Mutations in a minibinder against a RelE/ParE family toxin

The target was a type II toxin-antitoxin system RelE/ParE family toxin from Pseudomonadota.

Target sequence: MTYSLDFDARALKEWQKLGDTLRQQLKKKLVEVLNNPRIEANRLHGLPDCYKIKLHSSGYRLVYQVIDQEVTVFVVAVDKRERDQAYRKASERLVQR

Starting binder sequence: PEEEIRRIRRKLRRARRLLRRFERSGGDPEDKSEVKTFLDEIYDLISNLYDRFGADEEIDRKIDELYDELEDLYLDFYRIIREARQ

Predicted complex (target, then binder):
Amino acid sequence: MTYSLDFDARALKEWQKLGDTLRQQLKKKLVEVLNNPRIEANRLHGLPDCYKIKLHSSGYRLVYQVIDQEVTVFVVAVDKRERDQAYRKASERLVQR
Amino acid sequence: PEEEIRRIRRKLRRARRLLRRFERSGGDPEDKSEVKTFLDEIYDLISNLYDRFGADEEIDRKIDELYDELEDLYLDFYRIIREARQ
């Protein structure tokens, strides 16, 4: 089963600001996730049904939520690893959804 | 670098205990400030370790694990803040 991909509006802006290389690297990993999005090793226990994709060399990460009722992988935040930035953004954005 | 990694792991365990106290307190501002400061201190220690040893593949893998543990702690911190507002 292949999940649809959707973005929080703020996460989409973050995605669009990425350099082309970083965006393509994250996109490749995102496409792989759409076929099986619940990878326990990547789960973020402080957020409901959320998982991460990370680019080790650049320090960027993408946080997504799996919404089974909509068959959707919902991208919540795309940010560079910098203390709590990505996690704070993801936490705030999920409350508003 | 192994001794520093062990020290950071001990700090991560202490951070978990501080988070539990913060949660039990229902969001006490002093506990909140203490947890945030300590998590940021741990981040700075891991970042410094990465700057010095990140090219070593084995050490880099351990550093990545430390970052992942810290990430979970930050997320719990913000979860507790959200729940305390209710």
């Amino acid at each position: 089963m292949t999940y649809s991909l959707d973005f929080d509006a703020r996460a989409l802006k973050e995605w669009q600001k990425l350099g082309d290389t970083l965006r393509q690297q994250l996109k490749k990993k995102l496409v792989e996730v759409l076929n099986n999005p619940r990878i326990e090793a990547n789960r973020l226990h402080g957020l409901p049904d959320c998982y991460k994709i990370k680019l080790h060399s650049s320090g960027y990460r993408l946080v997504y939520q799996v919404i089974d009722q909509e068959v959707t992988v919902f991208v919540v935040a795309v940010d560079k690893r910098e203390r709590d930035q990505a996690y704070r953004k993801a936490s705030e954005r999920l409350v508003q959804r | 670098p192994e001794e520093e990694i062990r020290r950071i792991r001990r700090k991560l365990r202490r951070a978990r205990r501080l988070l539990r106290r913060f949660e039990r307190s229902g969001g006490d501002p002093e506990d909140k400030s203490e947890v945030k400061t300590f998590l940021d201190e741990i981040y700075d220690l891991i970042s410094n370790l990465y700057d010095r040893f990140g090219a070593d593949e084995e050490i880099d893998r351990k550093i990545d694990e430390l970052y992942d543990e810290l990430e979970d702690l930050y997320l719990d911190f913000y979860r507790i803040i959200r729940e305390a507002r209710q």

All structures and binding effects described here were inferred by computation, not observed in experiments.

Variant 1. K36M and D60N were made in the starting design, the first reference (the best design so far). Binder K36, on helix 2, only grazed target D84, while D60, on helix 3, hydrogen-bonded to and lay against target H56. Predicted binding was reduced, and the variant could not be placed reliably on the target. Each mutation removed a charge, and asparagine may have been a weaker partner for the histidine, but the two effects could not be separated.

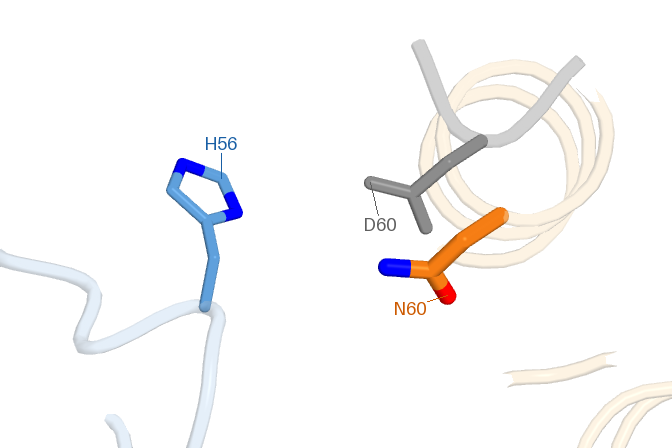
D60N beside target H56, with the old side chain in gray, the new one in orange and target residues in blue. These views use one predicted model apiece and draw its polar contacts as dashes; the discussion ignores those that don't recur across predictions.

Variant 2. Y43F was paired with E71D. Y43, on helix 2, rested against target E82 and R83. E71, on helix 3, formed salt bridges with target K52 and R61 and touched L44 and Y87. The variant was inferior by the score, with an uncertain binding position. Aspartate kept the charge but may have been too short to reach both basic partners; the lost tyrosine hydroxyl could also have mattered.

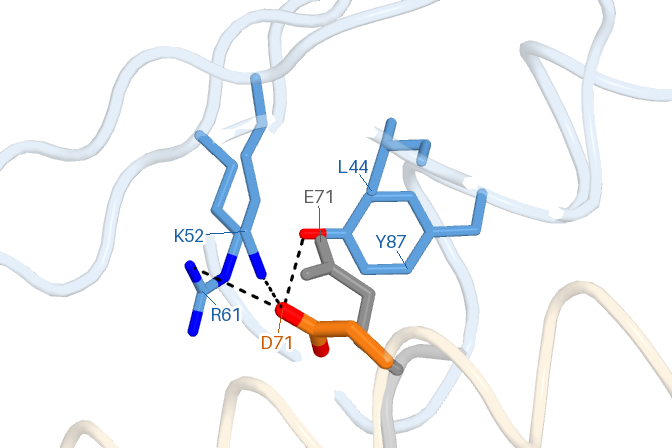
E71D with target L44, K52, R61 and Y87.

Variant 3. Y67A and R82Y both altered helix 3. Y67 leaned on target R81, and binder R82 hydrogen-bonded to target S91 and the G46 backbone while touching V95. The pair reduced predicted binding and left no dependable model of the complex. Alanine probably gave up the broad surface that a ring offers an arginine, and tyrosine was unlikely to reproduce both bonds of R82.

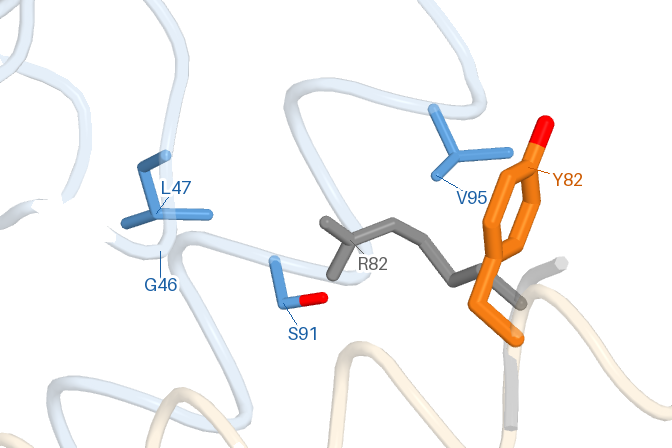
R82Y with target G46, L47, S91 and V95.

Variant 4. D68E lengthened the acid that bridged target K52 and K54, and R82Q replaced the binder's link to target G46, S91 and V95. This variant was inferior to the reference by the score, and its placement was unresolved. One extra methylene might have pushed the carboxylate out of register with the two lysines, although the shorter, neutral glutamine could equally have been responsible.

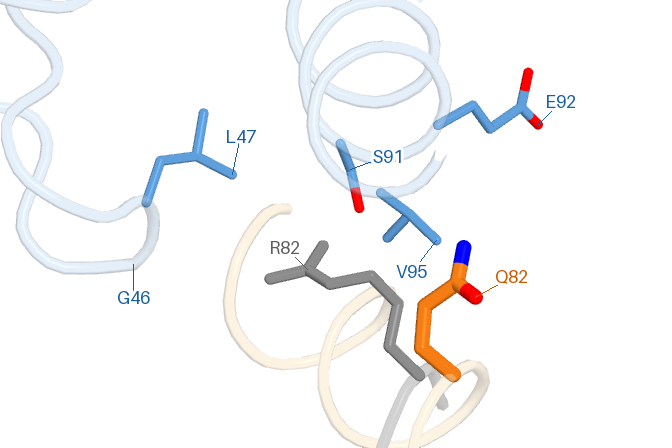
R82Q with target G46, L47, S91, E92 and V95.

Variant 5. D40S and D44T changed two helix 2 residues that met target R83, D40 by simple contact and D44 through a salt bridge. Predicted binding was reduced, and no trustworthy arrangement emerged. A plausible reason was that two neutral hydroxyl side chains could not replace the negative charge around that arginine.

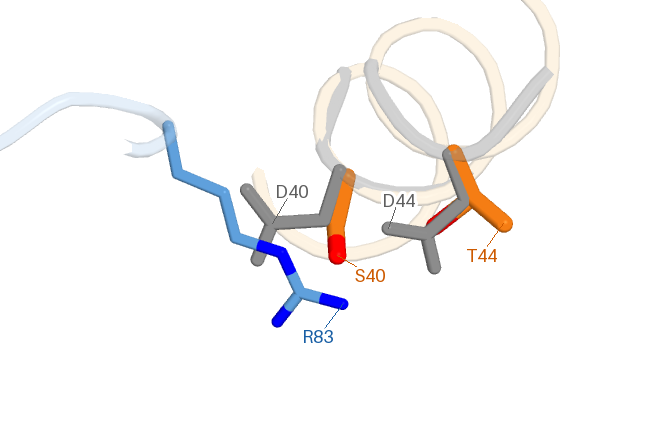
D40S and D44T near target R83, with the variant laid onto the earlier design's pose.

Variant 6. K36Y and Y43W put larger aromatic side chains on helix 2, where K36 had brushed target D84 and Y43 had lain along target E82 and R83. By the score, the result was inferior. The model did not settle on a binding position, so crowding against this target loop was only a possible explanation.

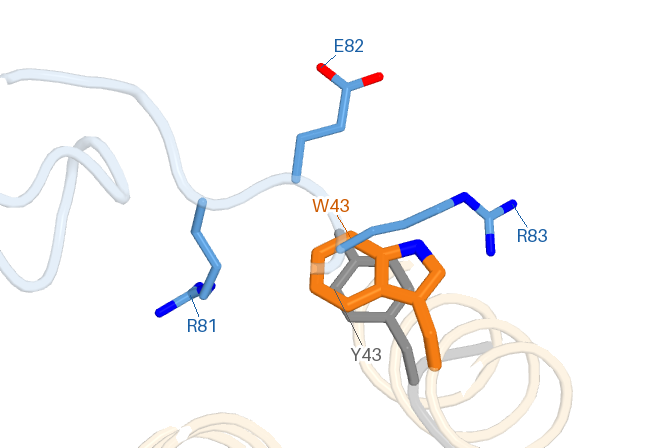
Y43W with target R81, E82 and R83.

Variant 7. D64R was combined with Y67W. D64 had a salt bridge to target K54 and contact with H56, and Y67 sat against target R81. Predicted binding fell, and the docking was unreliable. Arginine presumably turned the attraction to K54 into repulsion, while the effect of the larger ring remained unknown.

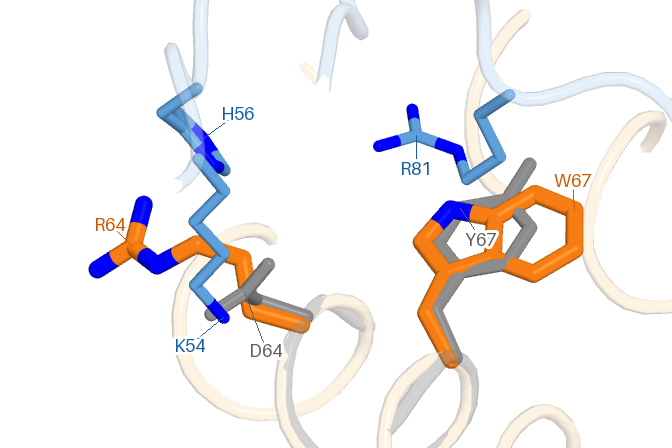
D64R and Y67W near target K54, H56 and R81, with the variant laid onto the earlier design's pose.

Variant 8. L75A and R82F changed the later turns of helix 3. L75 nestled among target L44, G46, L47 and Y87, and binder R82 reached target G46, S91 and V95. Predicted binding was greatly improved, and this variant became the reference. A75 kept the contacts with L44, G46 and L47 but left Y87, while F82 lay against target S91, E92 and V95 without the arginine's hydrogen bonds. Elsewhere, binder D72 gained hydrogen bonds to the side chain and backbone of target H45, and Y43 gained one to the target R81 backbone. E71 lost its packing against target L44 and K52 but kept its salt bridges. The smaller residue at 75 may have let the helix settle better against the H45 loop, though neither mutation was tested alone.

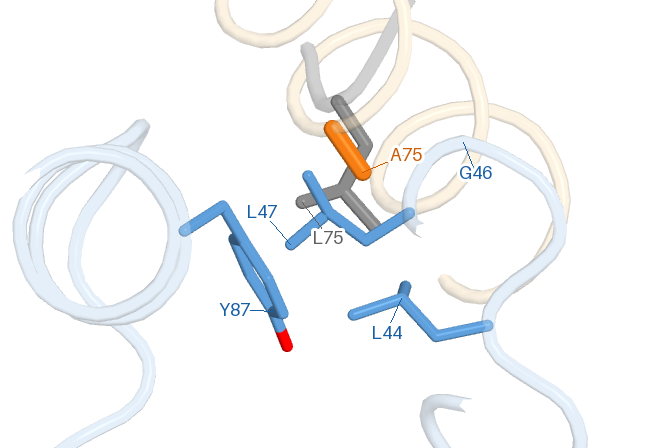
L75A with target L44, G46, L47 and Y87.

Variant 9. D72S and F82W were made in the new reference, where D72 hydrogen-bonded to target H45 and F82 covered target S91, E92 and V95. The variant was inferior by the score. S72 made only glancing contact with target residues 43 to 46, and W82 retained just V95. Binder Y43 also lost its bond to the target R81 backbone, and A75 lost contact with target L44. Serine seemed too short to hold H45, and tryptophan may have fitted poorly against the target helix.

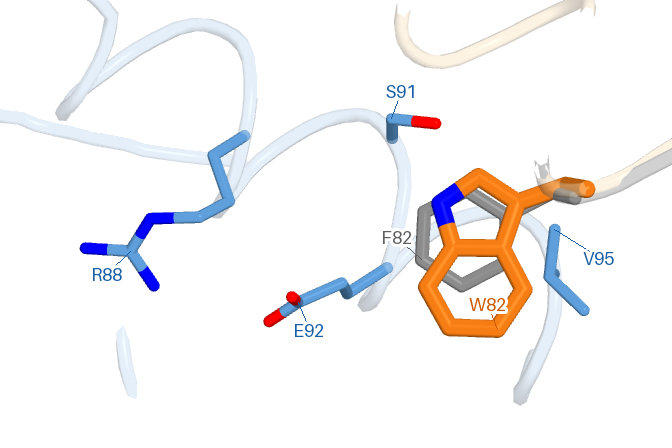
F82W with target R88, S91, E92 and V95.

Variant 10. D60N returned, this time with R79E. D60 hydrogen-bonded to target H56, and R79, on helix 3, rested on target G46. Predicted binding was sharply reduced, with no credible placement. D60N had now appeared in two inferior variants, which suggested a role for the charged aspartate. However, glutamate at 79 might also have covered G46 less well than the long arginine.

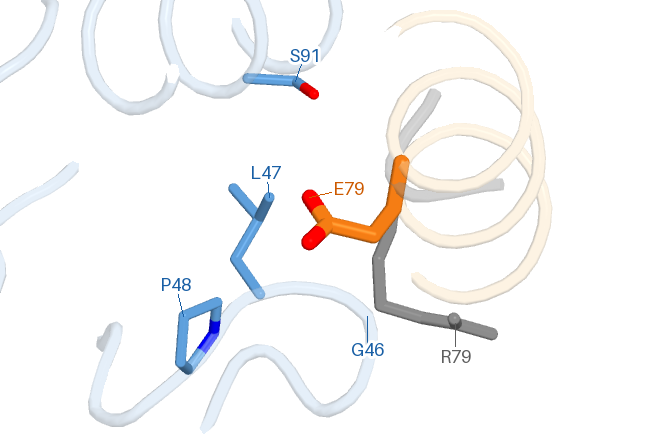
R79E with target G46, L47, P48 and S91.

Variant 11. Y78E was paired with Q86K. Y78, on helix 3, hydrogen-bonded to target D84 and lay against D84 and R88, whereas the terminal Q86 scarcely reached target V95. The variant was far inferior by the score, and its position on the target was uncertain. Y78E was the likelier cause, since it removed a ring and put a negative charge where a hydroxyl had bonded to an aspartate.

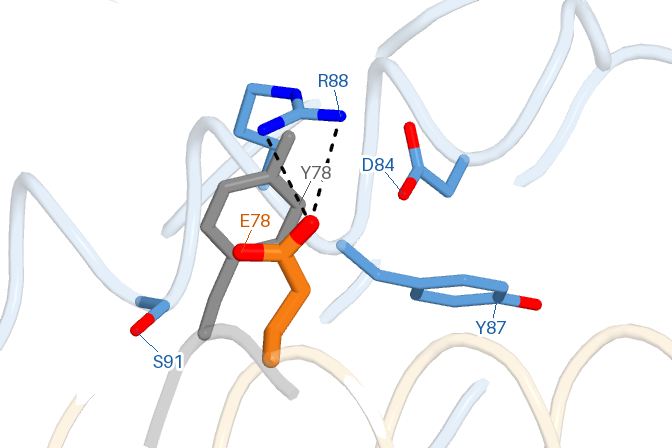
Y78E with target D84, Y87, R88 and S91.

Variant 12. Y43D and D44R altered neighbors on helix 2. Y43 bonded to the target R81 backbone and lay along target E82 and R83, and D44 formed a salt bridge with R83. Predicted binding dropped steeply. D43 hardly reached R83, and R44 made no lasting contact with the target. Binder D40 and Y74 also lost contact with R83, and D40 ended up near the like charge of target D84. Moving the acid by one position apparently could not make up for losing both the ring and the original salt bridge.

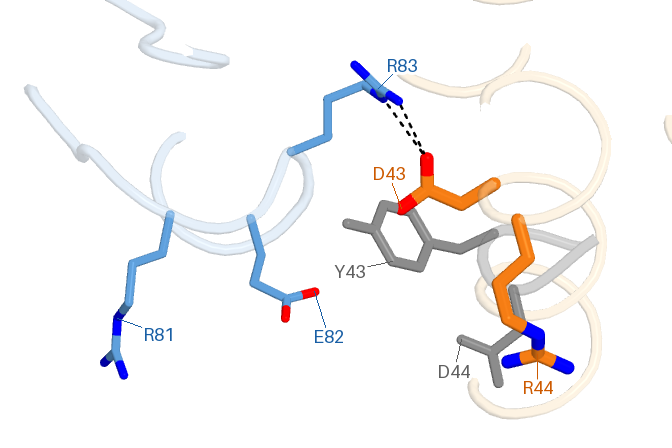
Y43D and D44R with target R81, E82 and R83.

Variant 13. D72H and Y74M replaced the partner of target H45 and a helix 3 ring that touched target R83, D84 and Y87. By the score this variant was much inferior, and no reliable complex was obtained. Histidine probably could not accept hydrogen bonds from H45 as the carboxylate had, and flexible methionine may have been a poor substitute for a flat ring.

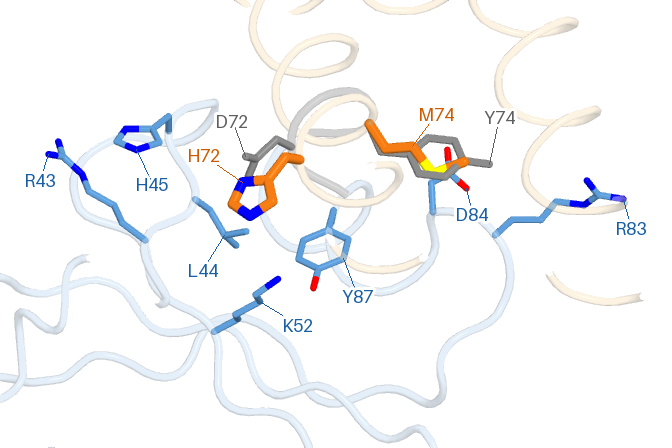
D72H and Y74M with target R43, L44, H45, K52, R83, D84 and Y87.

Variant 14. E71K was combined with Y78E. E71 bridged target K52 and R61 and hydrogen-bonded to Y87, while Y78 engaged target D84 and R88. Predicted binding was greatly reduced, and the binder's placement was again doubtful. Both mutations probably brought like charges together, K71 facing the basic pair and E78 facing D84.

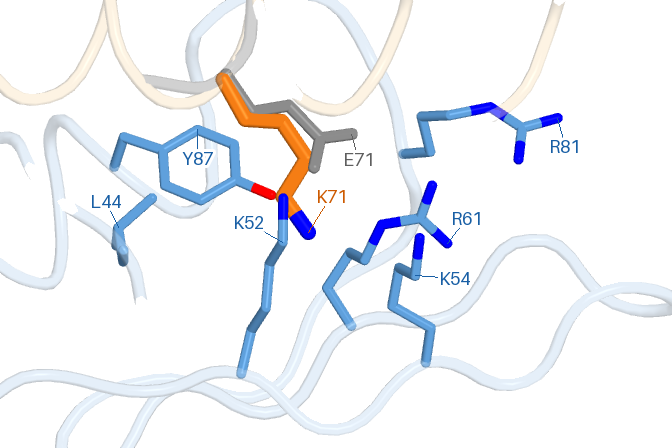
E71K near target L44, K52, K54, R61, R81 and Y87, with the variant laid onto the earlier design's pose.

Variant 15. A75S and F82T introduced two hydroxyl groups. A75 had touched target L44, G46 and L47, and F82 had lain over target S91, E92 and V95. The variant was far superior by the score and became the reference. S75 kept all of alanine's contacts and added a hydrogen bond to the G46 backbone. T82 hydrogen-bonded to S91 and still touched V95, and binder Y78 gained contact with S91. Together, the small side chains seemed to restore the bonding to G46 and S91 that R82 had once supplied, with much less bulk. Their separate shares were unknown.

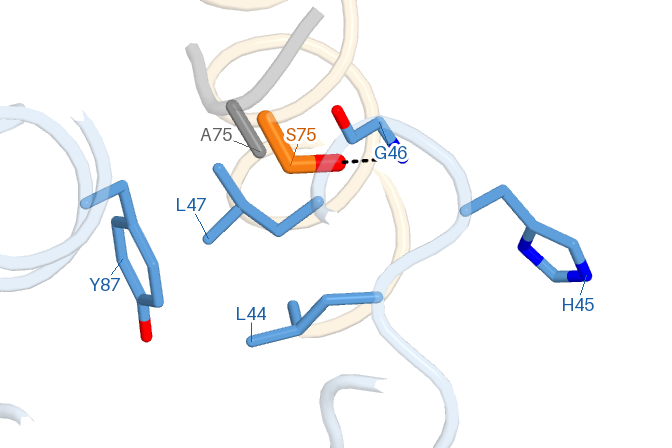
A75S with target L44, H45, G46, L47 and Y87.

Variant 16. Y43D was paired with S75A. Y43 held the target loop from R81 to R83, and S75 sat against target L44, G46 and L47, hydrogen-bonding to the G46 backbone. Predicted binding was strongly reduced, and no convincing pose was found. Alanine could not form that bond, but it had been accommodated in variant 8, so the loss of the tyrosine was the stronger suspect, as variant 12 also suggested.

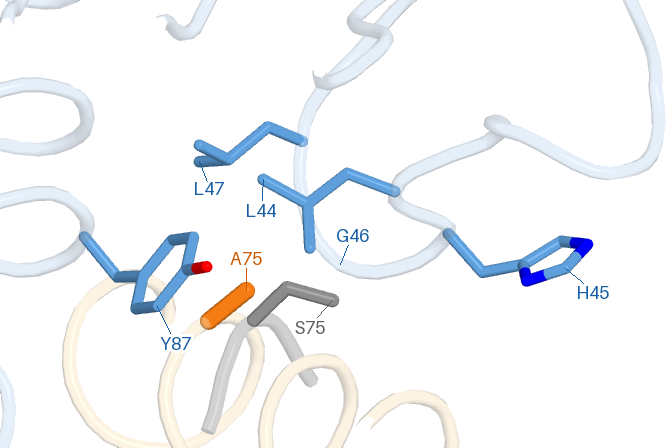
S75A with target L44, H45, G46, L47 and Y87.

The best design overall was variant 15, which differed from the start by L75S and R82T. It was far superior to the start by the score, and its interface was predicted with confidence.

Final binder sequence: PEEEIRRIRRKLRRARRLLRRFERSGGDPEDKSEVKTFLDEIYDLISNLYDRFGADEEIDRKIDELYDELEDLYSDFYRIITEARQ

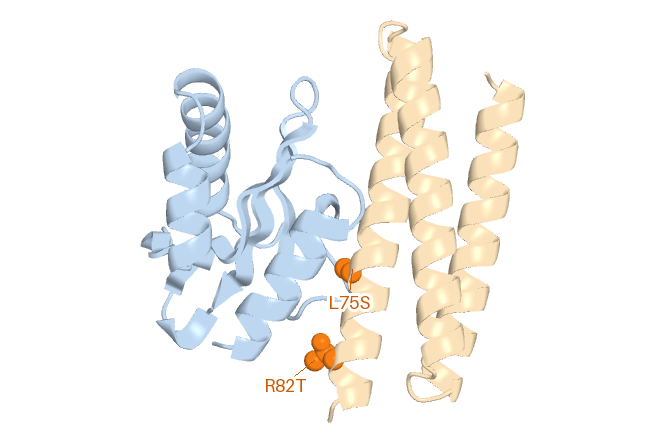
The whole final complex, with the target in pale blue, the binder in pale orange and the side chains that differ from the start as orange spheres.

For this target, the predictions favored acids facing its basic residues and histidines. On helix 3, binder D64, D68 and E71 met target K52, K54 and R61, while D60 and D72 hydrogen-bonded to target H56 and H45. On helix 2, D40 and D44 attended target R83, and K36 formed a salt bridge with target D84 in the final model. The predictions also favored keeping four binder tyrosines, Y43, Y67, Y74 and Y78, against the target surface running from R81 to S91, and R79 over target G46.

At binder positions 75 and 82, the predictions favored small hydroxyl side chains: serine bonding to the target G46 backbone, and threonine bonding to S91 beside V95. Both gains came from changing these two positions together, and each had a small residue at 75. The predictions argued against neutralizing, reversing or resizing the interface acids, and against replacing the tyrosines, especially with acids at 43 or 78. Because mutations were always paired and most inferior variants lacked a reliable pose, these preferences were firmer as a pattern than for any single residue.